An exposed β-strand edge poses a double chemical problem: its backbone needs hydrogen-bonding partners to replace water, while the apolar and charged side chains around it need a surface of matching shape and polarity. The site considered here, on a universal stress protein from Acidiferrobacter, is such an edge, bordered by helices and loops.

The target sequence is: MYKKILVAIDGSHTSSLALQEAIKLAQEQSARLRLVHVIDKFPFITADAGMMDNAQLEEILFKAGQDVIDEARAKVIAAGLEVETALPENLTQRIATVIAEEAKGWSADLVVVGTHGRRGIQHLVLGSVAEGVTRAAIMPILLIPSRH

The starting minibinder, 63 residues long, is: HLFPPSAIPFADRNGNPVYYDPEEKRPLAEARDLDGANSLLAFLEERFEDEPEVEVVIVVKPQ

Here is the predicted structure of the unmutated complex.
Amino acid sequence: MYKKILVAIDGSHTSSLALQEAIKLAQEQSARLRLVHVIDKFPFITADAGMMDNAQLEEILFKAGQDVIDEARAKVIAAGLEVETALPENLTQRIATVIAEEAKGWSADLVVVGTHGRRGIQHLVLGSVAEGVTRAAIMPILLIPSRH
Amino acid sequence: HLFPPSAIPFADRNGNPVYYDPEEKRPLAEARDLDGANSLLAFLEERFEDEPEVEVVIVVKPQ
């Protein structure tokens, strides 16, 4: 029985599949959903040797992240479920670590993560975020691999 | 819900539970860690190779 389900959201088709599964589960168990989208600043910090307008960069990244999480939130509301959202920032960590910390801090009893299967290879392998969450999380992880 | 009473066991290859959910028409598998999850993904990809529309669901329950 799961009552507090955290879903990792990144706007991809794969995360949409994970969200659909989380919605079904939450409907059956009367669970609350928390949607987490990580605003990843790390690539811009590492390429930041000559760029200076952090306020514009933050506004762009926040707006893009807000659009992603708002779309996911709308799907949960349409399904008649309680939902809350978080837009944590990643400066120097792995995205997966930020997700796992959010799950721990919220006391999630399940984390739902979509992942891509390994492209063009005979073995299906977890993507780096799903792998990292699986290593870092202290509660059960539901993995929804895309087979496309 | 993840392992409903109607789930049917169909493979237990390395001690990891593997089930089929007839209501959702998909395999369910449980692993203890990342290595188990990757092994189950490889197994289920091969087992359902002819049915690419079938979803695969894996739960990892850390010890």

Every structure and every effect reported here comes from computational prediction rather than measurement. In the starting complex, binder Ile58 and Val60 pair through their backbones with target Leu143 and Ile141, and a binder helix lies against the target loop around Leu124 and Leu126. Each variant is built on, and compared with, the best design so far, called the template.

The first variant, Val60Leu, lengthens a binder strand residue whose side chain rests against target Thr134 and Leu143. Predicted affinity falls sharply, and the calculation finds no reliable placement for the binder. There are thus no new contacts to interpret, but leucine may be too large for this space, or less suited than β-branched valine to holding the strand in shape.

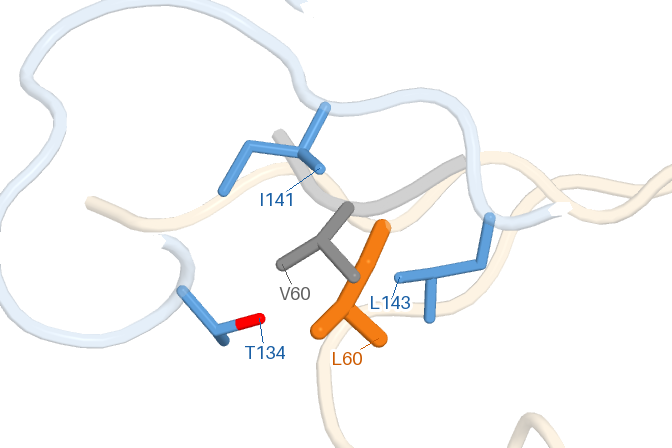
Val60Leu beside target Thr134, Ile141 and Leu143, with the old side chain gray, the new one orange and target residues blue. These views use one predicted model apiece and draw its polar contacts as dashes; some don't hold up in repeat predictions, and the text doesn't count them.

Glu24Thr replaces a binder loop residue that forms a salt bridge with target Lys24 while lying near the like charge of target Glu28. The substitution is disfavored by the calculation. Threonine makes no lasting contact with the target, which suggests that, in this template, the lost attraction outweighs the repulsion relieved.

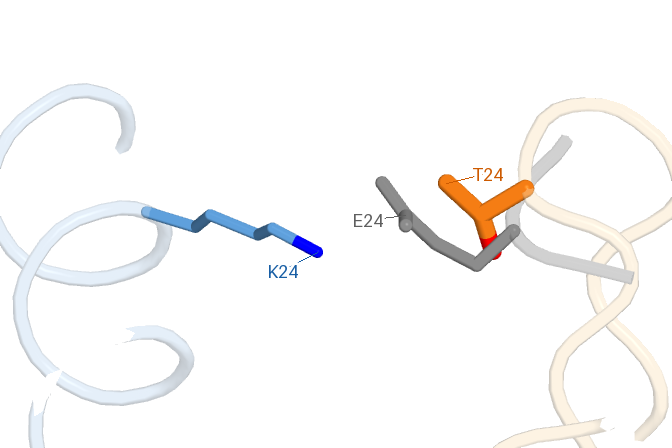
Binder Glu24Thr, shown with target Lys24.

In the binder helix, Ala42Met extends a side chain that only grazes target Leu124. Predicted affinity is essentially unchanged, and the starting design remains the template. Methionine reaches target His123, but such a peripheral contact may only just repay the cost of ordering a flexible side chain.

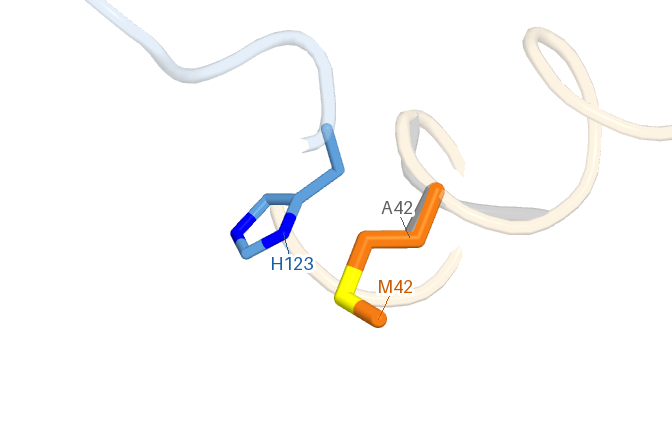
Ala42Met, shown with target His123.

Pro62Lys alters the loop at the binder's C-terminus, where proline leans on target Met139. Predicted affinity rises, and this variant becomes the template. Lysine hydrogen-bonds to the backbone of target Thr134 and Ala137 and lies along Ile138, Met139 and Ile141, although binder Lys61 loses its packing against target Pro140. The gain plausibly comes from an ammonium group reaching carbonyls at the end of a target helix, which proline cannot do.

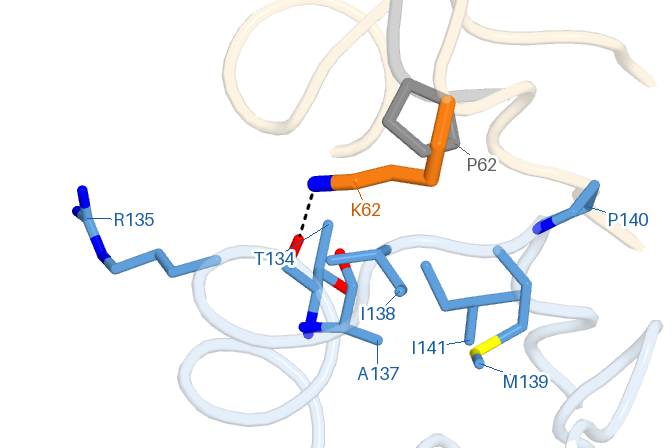
Pro62Lys among target Thr134, Ala137, Ile138, Met139 and Ile141.

The next variant combines Leu34Ala, Asn38Trp, Leu44Trp and Val60Glu. In the binder helix, Leu34 contacts target Glu131, Thr134 and Arg135, Asn38 hydrogen-bonds to the backbone of target Leu126, and Leu44 brushes target Arg147; binder Val60 occupies the paired strand. The combination is computed to be strongly unfavorable, and no dependable complex emerges. Burying a carboxylate at position 60 is one plausible cause, but the shortened side chain at 34 and the two bulky indoles could also contribute.

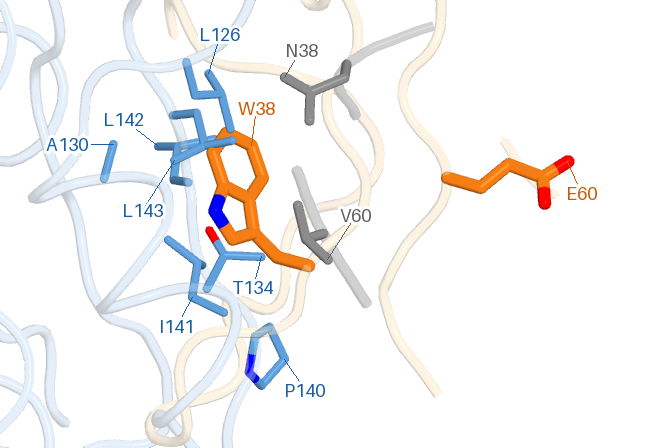
Asn38Trp and Val60Glu superimposed on the template's pose, near target Leu126, Thr134, Ile141 and Leu143.

Leu41Tyr places an aromatic ring in the binder helix where leucine nestles among target Leu124, Val125, Leu126 and Pro145. Predicted affinity falls. Of these partners tyrosine keeps only Leu126, and binder Phe48, Glu51 and Val54 lose their backbone hydrogen bonds to target Arg147. The rigid, polar-tipped ring probably fits this aliphatic patch poorly, disturbing the nearby loop as well.

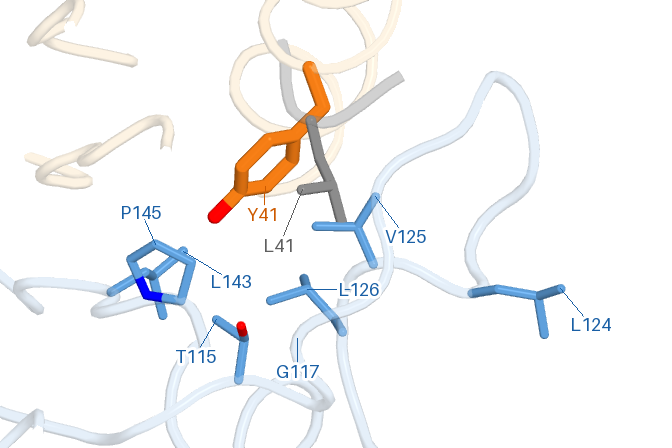
Leu41Tyr with target Leu124, Val125, Leu126, Pro145 and their neighbors.

Val57Leu enlarges a binder strand residue lying against target Leu142 and Ile144. The calculation is indifferent to it, and the template is kept. Leucine preserves both contacts and adds one with target Glu21, while binder Glu24 loses its salt bridge to target Lys24. These changes may offset one another.

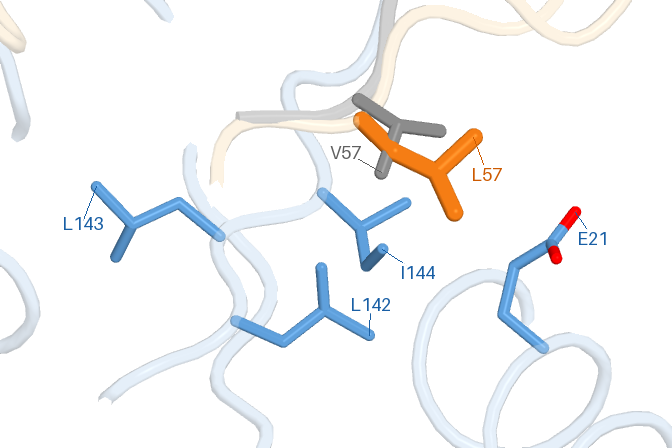
Val57Leu beside target Glu21, Leu142, Leu143 and Ile144.

Glu45Leu removes a charge from the binder helix, where glutamate touches target Leu124 and forms a salt bridge with target Arg147. The change is computed to be unfavorable. Leucine contacts target Gly117, Pro145 and Arg147, and several contacts shift elsewhere, including loss of the binder Glu24 salt bridge. Apolar packing seems an inadequate replacement for a polar group beside the arginine.

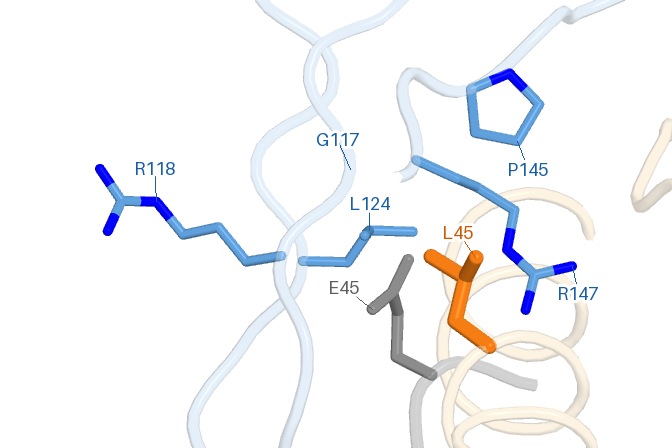
Glu45Leu with target Gly117, Arg118, Leu124, Pro145 and Arg147.

Val54Lys introduces a positive charge at a binder loop residue whose backbone hydrogen-bonds to target Arg147. The calculation disfavors it. Lysine holds no persistent contact with the target, and binder Val56 also loses its packing against that arginine. Although the original bond involves only the binder's backbone, a cationic side chain may repel the guanidinium group or reshape the loop that receives it.

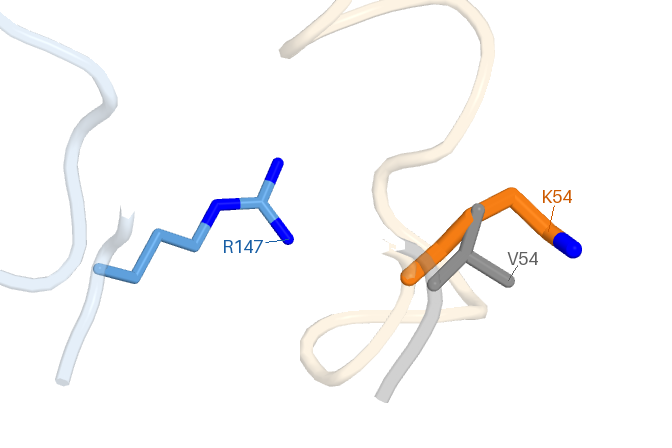
Val54Lys, shown with target Arg147.

Pro27Val, Val56Ile, Val57Leu and Val59Leu are made together in the binder's strands. Pro27 has no stable target partner, Val56 meets target Pro145 and Arg147, Val57 meets target Leu142 and Ile144, and Val59 skims target Pro140, Ile141 and Leu142. The set is favored by the calculation, and all four substitutions enter the template. Binder Ile56 keeps its partners, Leu57 adds target Glu21, and Leu59 settles against target Leu142, while the binder Glu24 salt bridge lapses. Fuller packing along the strand is a reasonable explanation, but no single substitution can be credited, and Val57Leu alone is neutral.

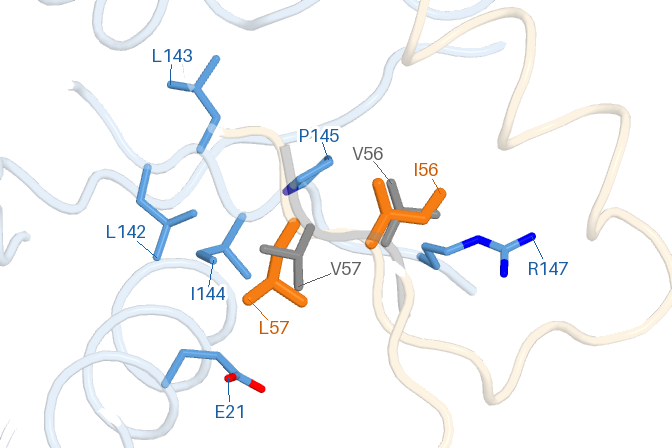
Val56Ile and Val57Leu with target Glu21, Leu142, Ile144, Pro145 and Arg147.

Arg32Ile exchanges a charged binder loop residue, which has no regular target contact, for an apolar one. Predicted affinity stays about level, so arginine is retained. Isoleucine likewise stays clear of the target. The salt bridge between binder Glu24 and target Lys24 reappears without evident benefit, suggesting that it matters little in this template.

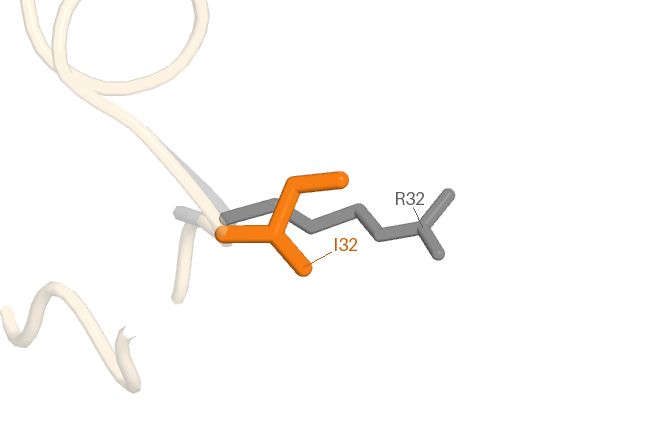
Arg32Ile, with no target residue near enough to be drawn.

Leu40Ala trims a binder helix residue that also lacks a consistent target partner. Predicted affinity rises, and the substitution is carried forward. Alanine does not engage the target either, and the only contact gained is renewed packing of binder Lys62 against target Ile141. The contacts do not readily explain this result; an indirect effect on how the helix sits is possible.

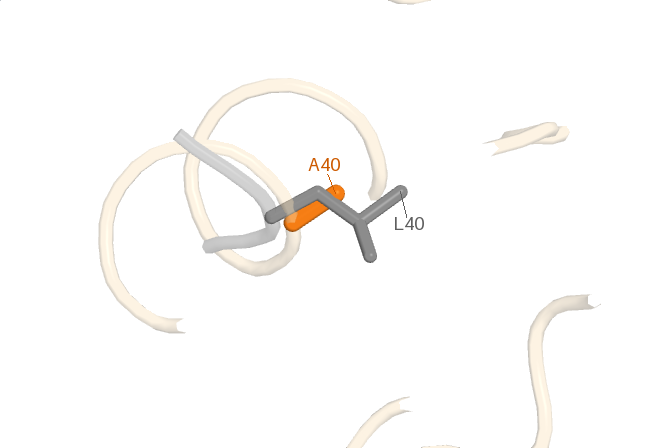
Leu40Ala, with no target residue within drawing range.

Another variant joins Glu24Asp, Glu49Gln, Pro52Gln and Ile56Leu. In the binder's loops, Glu24 is in marginal contact with target Lys24, as are Glu49 and Pro52 with target Arg147, while Ile56 on the strand sits against target Pro145 and Arg147. The combination is computed to be roughly neutral and is not adopted. Binder Asp24 disengages, Gln52 gains a backbone hydrogen bond to target Arg147, Leu56 keeps both partners, and Leu59 loses its packing on target Leu142. These positions appear tolerant, though opposing effects could be hidden.

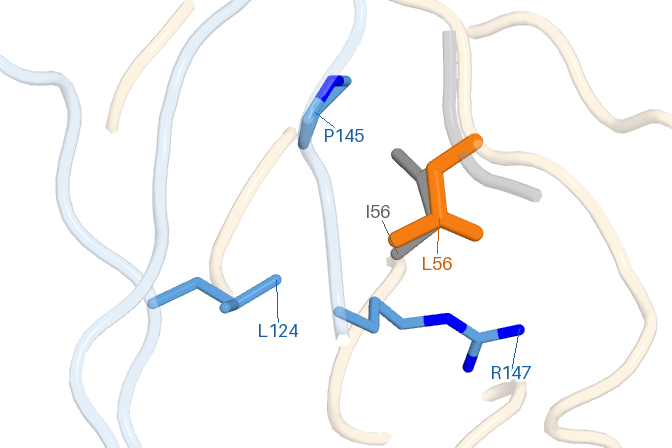
Ile56Leu beside target Leu124, Pro145 and Arg147.

Leu34Lys, Ala37Ser and Leu41Asn make the binder helix more polar and are accompanied by Lys61Arg. Beforehand, Leu34 lies against target Glu131, Thr134 and Arg135, and Leu41 against target Leu124, Val125, Leu126 and Pro145; Ala37 lightly touches target Leu126 and Leu143, and Lys61 target Pro140. Predicted affinity falls steeply. Binder Lys34 forms a salt bridge with target Glu131 but leaves Thr134 and Arg135, and binder Asn41 retains only target Leu124. The other two new residues make glancing contacts. Lost hydrophobic burial probably outweighs the new ion pair, although the four effects cannot be separated.

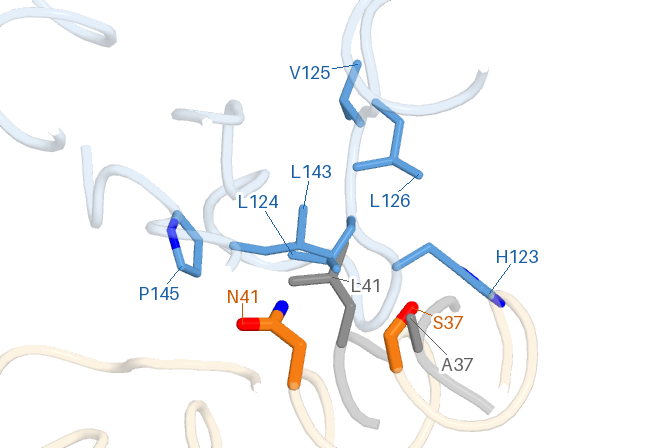
Leu41Asn and Ala37Ser with target His123, Leu124, Val125, Leu126, Leu143 and Pro145.

Ile58Trp sets an indole in the middle of the binder's pairing strand, where isoleucine shares a backbone hydrogen bond with target Leu143. It is strongly disfavored by the calculation. That bond survives, and tryptophan adds packing against target Leu124 and Leu143, but binder Leu41 loses target Pro145, and binder Phe48 and Glu51 lose their bonds to target Arg147. The ring may act as a wedge, making local contacts while displacing its neighbors.

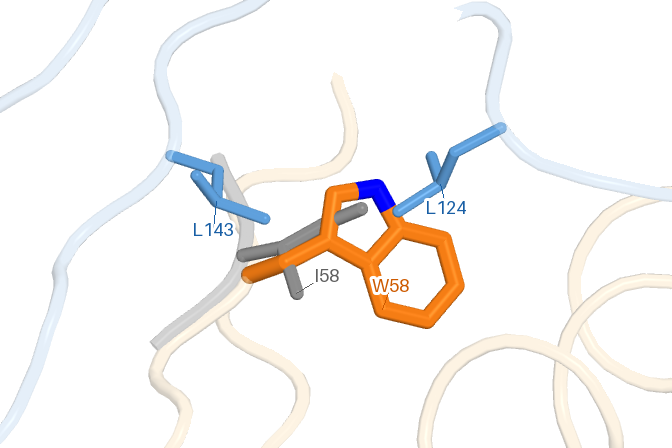
Ile58Trp beside target Leu124 and Leu143.

Pro4Gly, Gly36Ala, Val54Leu and Lys61Val are scattered across the binder. Pro4 and Gly36 have no sustained target contact, Val54 bonds through its backbone to target Arg147, and Lys61 just reaches target Pro140. Predicted affinity hardly moves, and the template stands. Binder Val61 now rests on target Pro140, while binder Lys62 trades packing against target Ile141 for a hydrogen bond to the backbone of target Arg135. Binder Leu54 preserves the bond that lysine loses, consistent with charge, more than size, being the difficulty at that position.

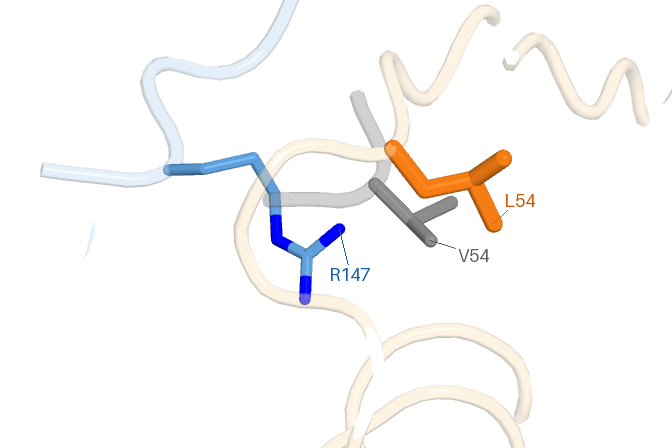
Val54Leu, shown with target Arg147.

The best design overall therefore carries Pro27Val, Leu40Ala, Val56Ile, Val57Leu, Val59Leu and Pro62Lys. The calculation favors it over the start by a wide margin and models its interface with confidence.

Its sequence is: HLFPPSAIPFADRNGNPVYYDPEEKRVLAEARDLDGANSALAFLEERFEDEPEVEILILVKKQ

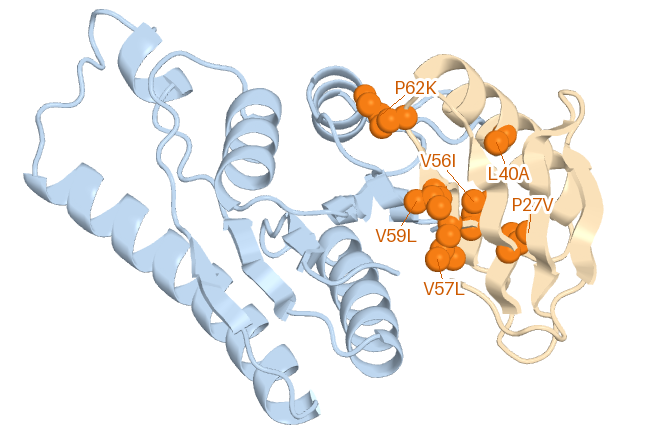
The whole final complex, with the target pale blue, the binder pale orange and the side chains that differ from the start as orange spheres.

Against this target, the predictions favor a binder strand that pairs with target Ile141 and Leu143 and carries compact, β-branched side chains at the pairing positions, isoleucine at 58 and valine at 60. Binder positions 56, 57 and 59 accept somewhat larger aliphatic residues, favored as a group together with Val27. Beyond the strand, lysine is preferred to proline at 62, where it reaches the backbone of target Thr134 and Ala137. On the binder helix, the predictions favor leucine at 41 against the target's apolar loop, probably leucine at 34, which is changed only in combinations, and alanine at 40 for reasons that remain unclear.

Target Arg147 is best accommodated by the backbone of binder residues 48, 51 and 54, with glutamate nearby at 45, although in the final model that glutamate engages target His123 and Leu124 instead. Glutamate is also preferred to threonine at binder position 24, though its salt bridge does not persist. The predictions argue against added bulk at binder positions 58 and 60, tyrosine at 41, a polar face on the helix around 34 and 41, leucine at 45 and a positive charge at 54, even where the new side chain makes contacts of its own.